# Editing a nanobody against an anti-sigma factor antagonist

The target is an anti-sigma factor antagonist from *Arsenicicoccus piscis*.

Target sequence: MKLQITTADHEHLAVLAVTGEIDIATSTQLRQAIDEVVRAGAIDVVLDLRQVTFMDSSGLSVVVGRLKMLRRVDGRLSVVGADAKIRRIFEVTGLDQVVPLYDTVEEVPELGGHRPAPASRAGRDAGLIVEP

Starting nanobody, numbered sequentially: EVKLVESGGGLVQPGGSLRLSCAASGSISDFLFIGWYRQTPGKQRDLVADITDDGITDYGDSVKGRFTISRDNTKNTVYLQMNSLKPEDTAVYYCYGLDERARKYWGQGTQVTVSS

This is the structural model for those sequences.
Amino acid sequence: MKLQITTADHEHLAVLAVTGEIDIATSTQLRQAIDEVVRAGAIDVVLDLRQVTFMDSSGLSVVVGRLKMLRRVDGRLSVVGADAKIRRIFEVTGLDQVVPLYDTVEEVPELGGHRPAPASRAGRDAGLIVEP
Amino acid sequence: EVKLVESGGGLVQPGGSLRLSCAASGSISDFLFIGWYRQTPGKQRDLVADITDDGITDYGDSVKGRFTISRDNTKNTVYLQMNSLKPEDTAVYYCYGLDERARKYWGQGTQVTVSS
Repeated sequence: MKLQITTADHEHLAVLAVTGEIDIATSTQLRQAIDEVVRAGAIDVVLDLRQVTFMDSSGLSVVVGRLKMLRRVDGRLSVVGADAKIRRIFEVTGLDQVVPLYDTVEEVPELGGHRPAPASRAGRDAGLIVEP
Repeated sequence: EVKLVESGGGLVQPGGSLRLSCAASGSISDFLFIGWYRQTPGKQRDLVADITDDGITDYGDSVKGRFTISRDNTKNTVYLQMNSLKPEDTAVYYCYGLDERARKYWGQGTQVTVSS
């Protein structure tokens, strides 16, 4: 029923920590929170879903719509911390193919050409990998 | 480079109406957000209303049901219809846009004064 969203900056990332259920009654709140950080200049947005217990098609529609918006400004929308149930919802719908899923905020690579090599794991053990 | 120019501000009595216009010197169809903020002296600018690139409108809580935002992409113009105006609506109203290159644009502002 209740959705709580808190926003924090993590280096270049705008991180939205979401708690509760994302459904038809709450999905507008999620969209508005994303749009607020984008209006403020964020183009690299992370949804932290560690404390999200449910997500339906209305929530997925918000994710798709905001992904499209961010792609227009060469930004991105990433997800961290989704548990197995929430991750499966992304997988069943194919959204995991276009929205990167990570375990932690520290695993999110830098936007704009500083990306970890696919085979590199050293940075994940000690933090982020930033490659020129 | 796009420039935003507001018009339509002025003095109006409580309960009255005004329509603001924001003319852009270039295309606004590519903006992620375009709309209006307002500012009273000594306070931060507050969102009044805007339109996203996919057509979703948002309104500030204090203006919902009284204000309506619209745009005409062929004229590169955004409108704010303000009805049932209150003294609390007195502010400088700024046209605002965020384009697809993440560049922010602000108009010069137009004064709206609601007073007897």

Nothing here is measured; structures and binding effects alike are computational predictions.

## Step 1: R101D and K104Q

The binder bearing R101D and K104Q is predicted to fall far below the starting design. In CDR3, R101 only grazes target V73, and K104 grazes target R39, A40 and G41. The variant cannot be placed reliably, which such faint contacts do not explain.

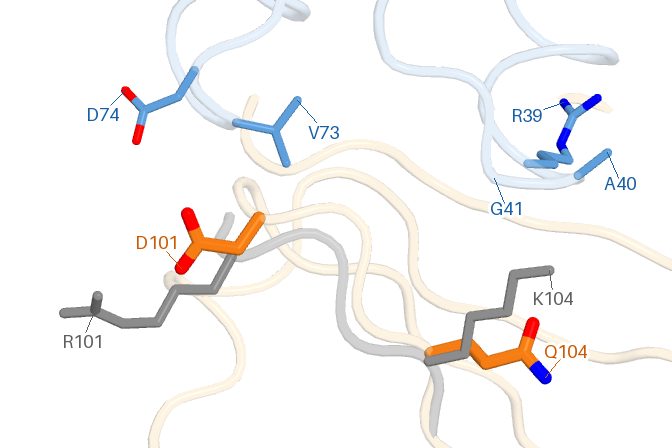
K104Q and R101D overlaid on the earlier pose, with old side chains gray, new ones orange and target R39, A40, G41 and V73 blue. Only one of the repeated predictions is pictured each time, with dashes for its possible hydrogen bonds; the text counts only contacts that most of the models share.

## Step 2: L98Y and R103N

With L98Y and R103N, the modelled grip tightens, making this the current lead. In CDR3, L98 touches target V38, whereas tyrosine also reaches R39, plausibly because a flat ring suits arginine's long side chain. Neither residue at 103 makes a lasting contact. The pose shifts: binder E100 settles against target R72, and binder Y96 loses its hydrogen bond to the target's R39 backbone.

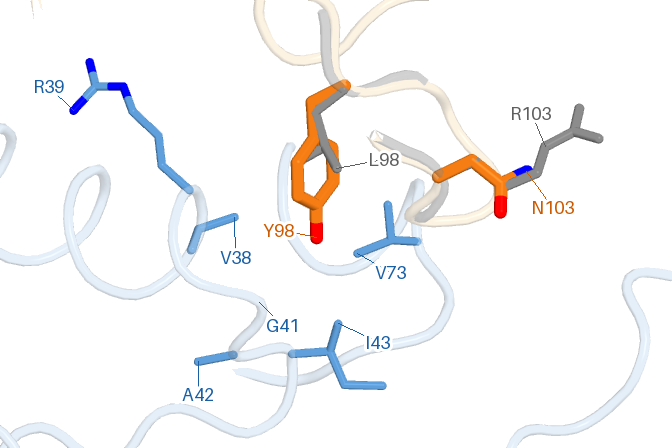
L98Y and R103N in the new pose, near target V38, R39 and V73.

## Step 3: F33W, I56F and R101D

The predicted outcome of F33W, I56F and R101D is a large loss, with no dependable pose. In the current lead, CDR1's F33 nestles among target D35, V38, R39 and M69, while CDR2's I56 rests against target R31. Tryptophan may be too bulky, but R101D, despite lying off the interface, also features in step 1's loss.

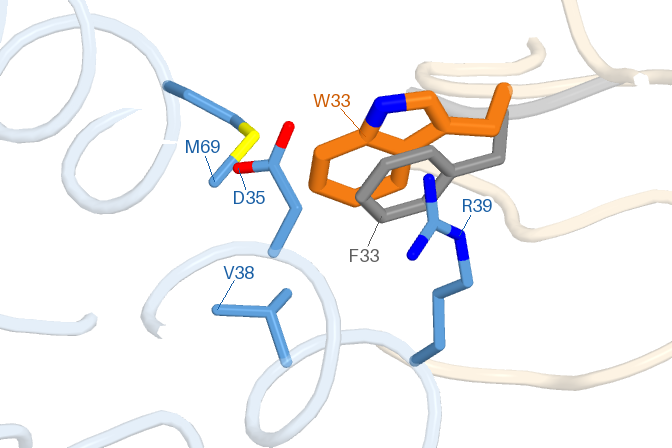
F33W overlaid on the earlier pose, among target D35, V38, R39 and M69.

## Step 4: D30S and G97K

When D30S and G97K are introduced, predicted binding improves, and both carry forward. CDR1's D30 makes a backbone hydrogen bond to target R72, which serine merely brushes. CDR3 position 97 stays clear of the target, and binder L32 loses touch with R72 as the pose moves. These contacts leave the gain unexplained.

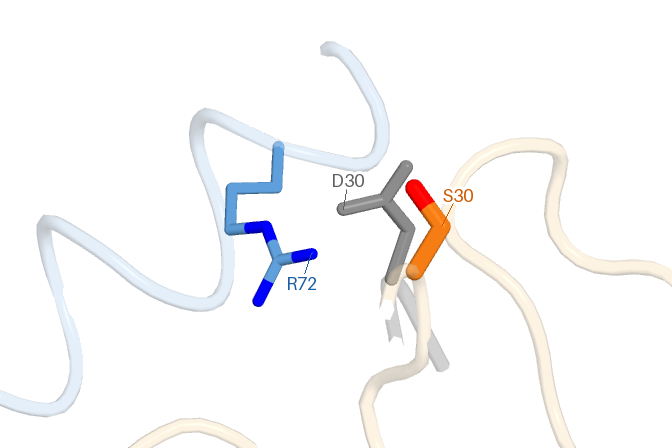
D30S beside target R72.

## Step 5: F31L and I56L

The binder bearing F31L and I56L is predicted to underperform the current lead badly, and its placement is uncertain. Binder F31 hydrogen-bonds to target R72 through backbone, so its ring may matter indirectly, by shaping CDR1. Alternatively, leucine's different branching at 56 may fit target R31 poorly.

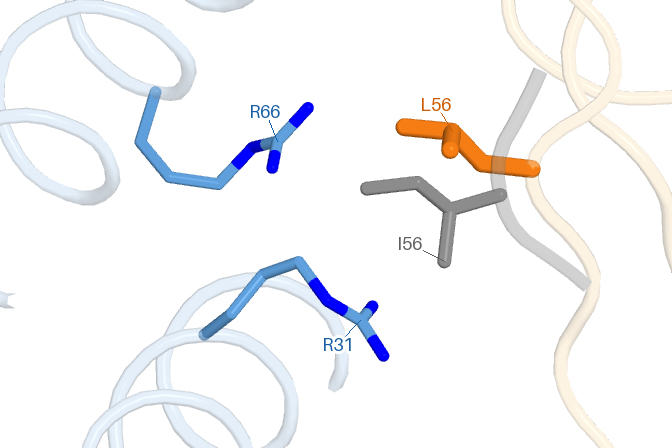
I56L overlaid on the earlier pose, near target R31 and R66.

## Step 6: D58Q and Y98M

With D58Q and Y98M, the computed grip loosens. CDR2's D58 forms salt bridges with target R31 and R39 and a hydrogen bond with Q32, despite the like-charged D35 nearby. Glutamine trades these for a hydrogen bond to D35, while methionine at 98 keeps contact with R39.

The pose shifts, bringing binder T52 and D54 to target R31 but taking binder L32 off target M69. This rearrangement apparently does not compensate.

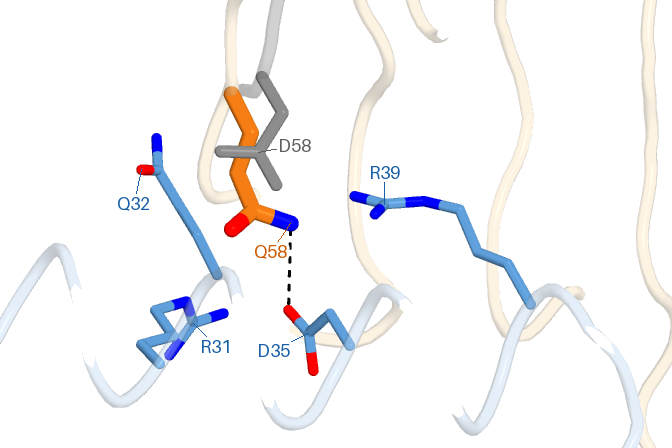
D58Q with target R31, Q32, D35 and R39.

## Step 7: F33L, T52A and D58Y

For F33L, T52A and D58Y, the predicted result is a steep loss, without a trustworthy pose. The edits remove the ring lying against target D35, V38 and R39, shorten a CDR2 residue that skims D35, and replace the acid bridging R31 and R39. Their shares cannot be separated.

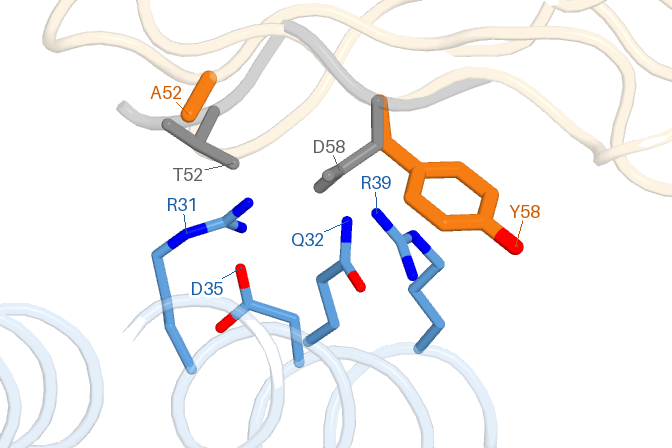
D58Y and T52A overlaid on the earlier pose, near target R31, Q32, D35 and R39.

## Step 8: F31D, F33Y and D50W

Introducing F31D, F33Y and D50W sharply weakens predicted binding, and no convincing pose emerges. CDR2's D50 can no longer form its salt bridge with target R39. Meanwhile, binder position 33 acquires a hydroxyl to accommodate, and position 31, whose backbone holds target R72, swaps a ring for a charge. Any could be costly.

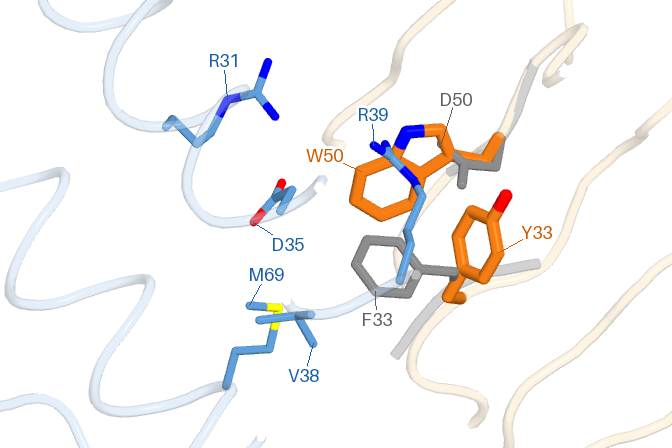
F33Y and D50W overlaid on the earlier pose, near target D35, V38 and R39.

## Step 9: D54Q and D58A

The binder bearing D54Q and D58A is predicted to perform about like the current lead, which stays. CDR2's Q54 gives up the salt bridge to target R66, A58 keeps only a glancing contact with target R39, and binder I56 leaves target R31. Those salt bridges therefore look dispensable here, perhaps because exposed ion pairs earn little and alanine escapes repulsion from target D35.

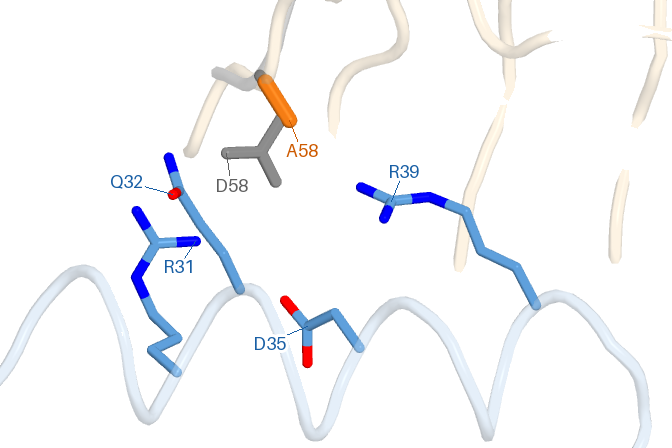
D58A with target R31, Q32, D35 and R39.

## Step 10: I56F, Y98F and E100D

With I56F, Y98F and E100D, the predicted grip tightens, and this becomes the current lead. F56 lies against target R31 as isoleucine did. F98 covers target V38 as well as R39, where tyrosine by now reaches only R39. The shorter D100 keeps glutamate's close contact and salt bridge with target R72.

Binder L32 also regains target R72, and binder A102 meets target V73. A snugger overall fit seems likely, though no edit is isolated.

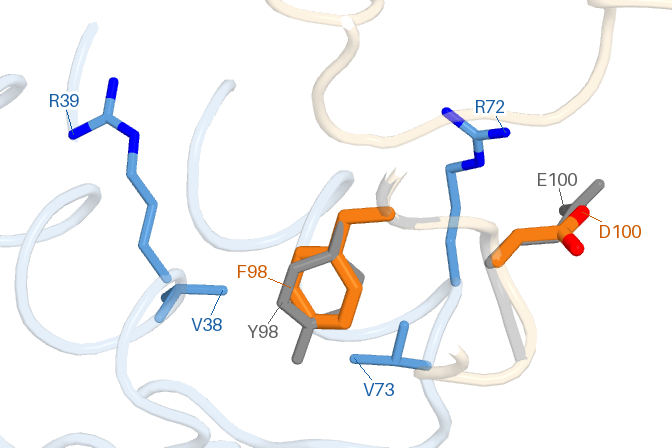
Y98F and E100D in the new pose, with target V38, R39, R72 and V73.

## Step 11: F56I and D100S

The computed outcome of F56I and D100S is a large loss. Isoleucine still touches target R31, but S100 only skims target R72 and V73, with no salt bridge. Since earlier leads tolerate I56, the missing CDR3 acid is the likelier cause.

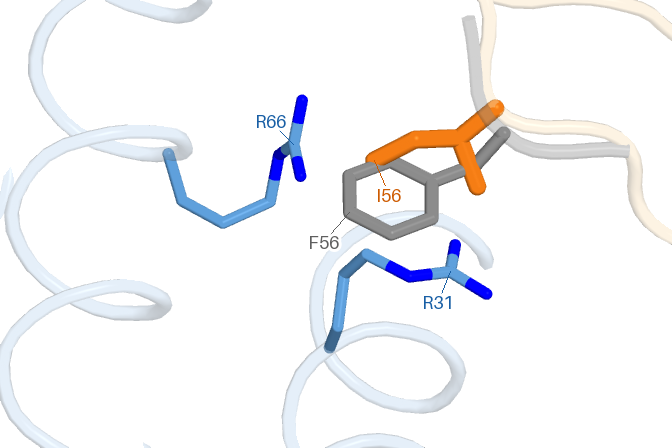
F56I near target R31 and R66.

## Step 12: F33L and D58N

When F33L and D58N are introduced, predicted binding is much weakened and the pose becomes unreliable. Asparagine cannot form salt bridges with target R31 and R39, but step 9 survives without them. Suspicion falls more on leucine, which may cover target D35, V38 and R39 less well than a ring.

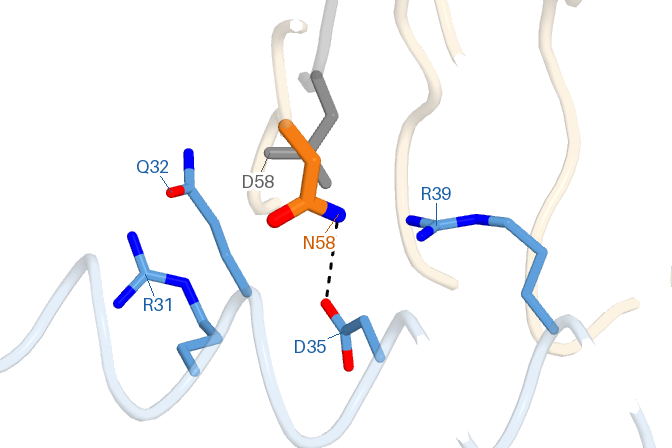
D58N overlaid on the earlier pose, with target R31, Q32, D35 and R39.

## Step 13: S30D, F31Y and D54Y

The binder bearing S30D, F31Y and D54Y is predicted to trail the current lead by far. Position 30 still only brushes target R72, and Y31 retains the backbone hydrogen bond. Y54 exchanges the salt bridge with target R66 for contact with G65 and K68. Binder D53 picks up R66 but no longer lies snugly against R72, which may contribute to the loss.

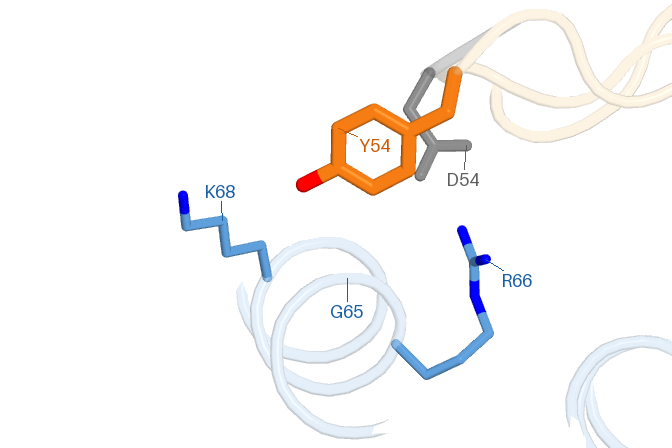
D54Y with target G65, R66 and K68.

## Step 14: F56V and D58S

With F56V and D58S, the modelled grip loosens. Valine still meets target R31, while serine offers just a hydrogen bond to target R39. The pose shifts, and binder F33 gains target M69. Shrinking both neighbours may leave R31 poorly covered.

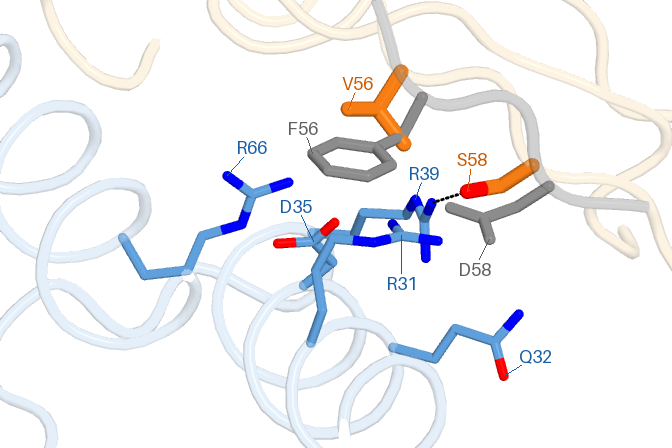
D58S and F56V near target R31, Q32, D35 and R39.

## Step 15: L32F and N103E

The predicted effect of L32F and N103E is a heavy loss. In CDR1, phenylalanine touches target M69, R72 and V73 just as leucine does, and position 103 remains off the interface. However, binder D53 loses its close fit against R72, and binder A102 leaves V73. The larger ring may prop the surfaces apart, though the added charge could also matter.

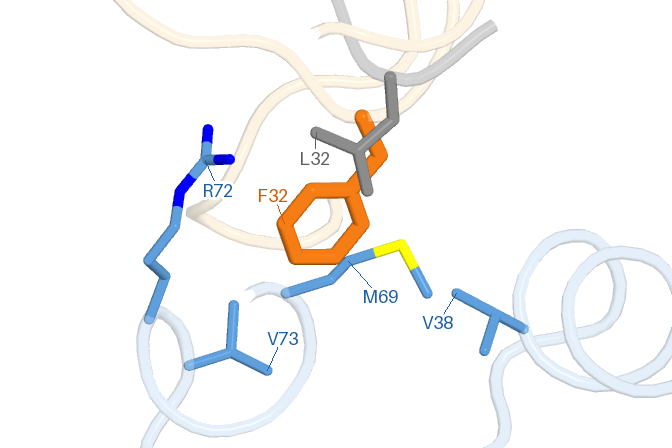
L32F among target V38, M69, R72 and V73.

## What the target wants

The best design comes from step 10 and carries D30S, I56F, G97K, L98F, E100D and R103N. It is predicted to bind far better than the start, with a confidently modelled interface.

Final sequence: EVKLVESGGGLVQPGGSLRLSCAASGSISSFLFIGWYRQTPGKQRDLVADITDDGFTDYGDSVKGRFTISRDNTKNTVYLQMNSLKPEDTAVYYCYKFDDRANKYWGQGTQVTVSS

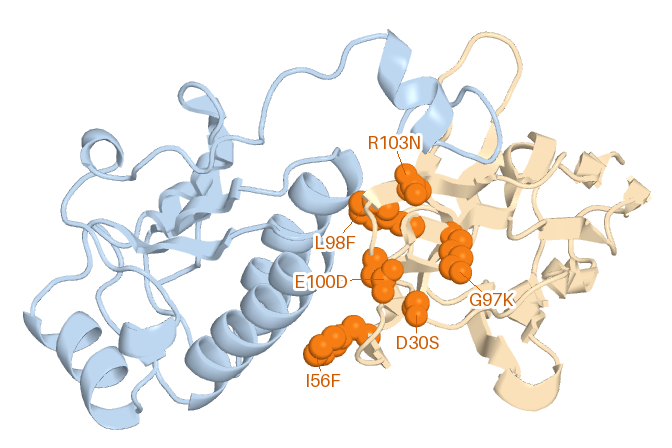
The final complex, with the target pale blue, the binder pale orange and changed side chains as orange spheres.

The target presents a helical surface where arginines surround nonpolar V38, M69 and V73. The predictions favor covering it with leucine at binder position 32, against M69, R72 and V73, and phenylalanines at 33 and 98, against V38 and R39. Binder F56 accompanies a gain at target R31, though isoleucine also fits.

Target R72 appears to want acids at binder positions 53 and 100, plus the backbone hydrogen bond from F31, while binder D50 pairs with target R39. The acids at binder 54 and 58 seem more negotiable, although only D54Q with D58A holds level.

The predictions argue against replacing binder F31 or F33, enlarging L32, neutralizing position 100 or introducing R101D. Each appears only in variants with large losses, but always alongside other edits, so these cautions remain inferences.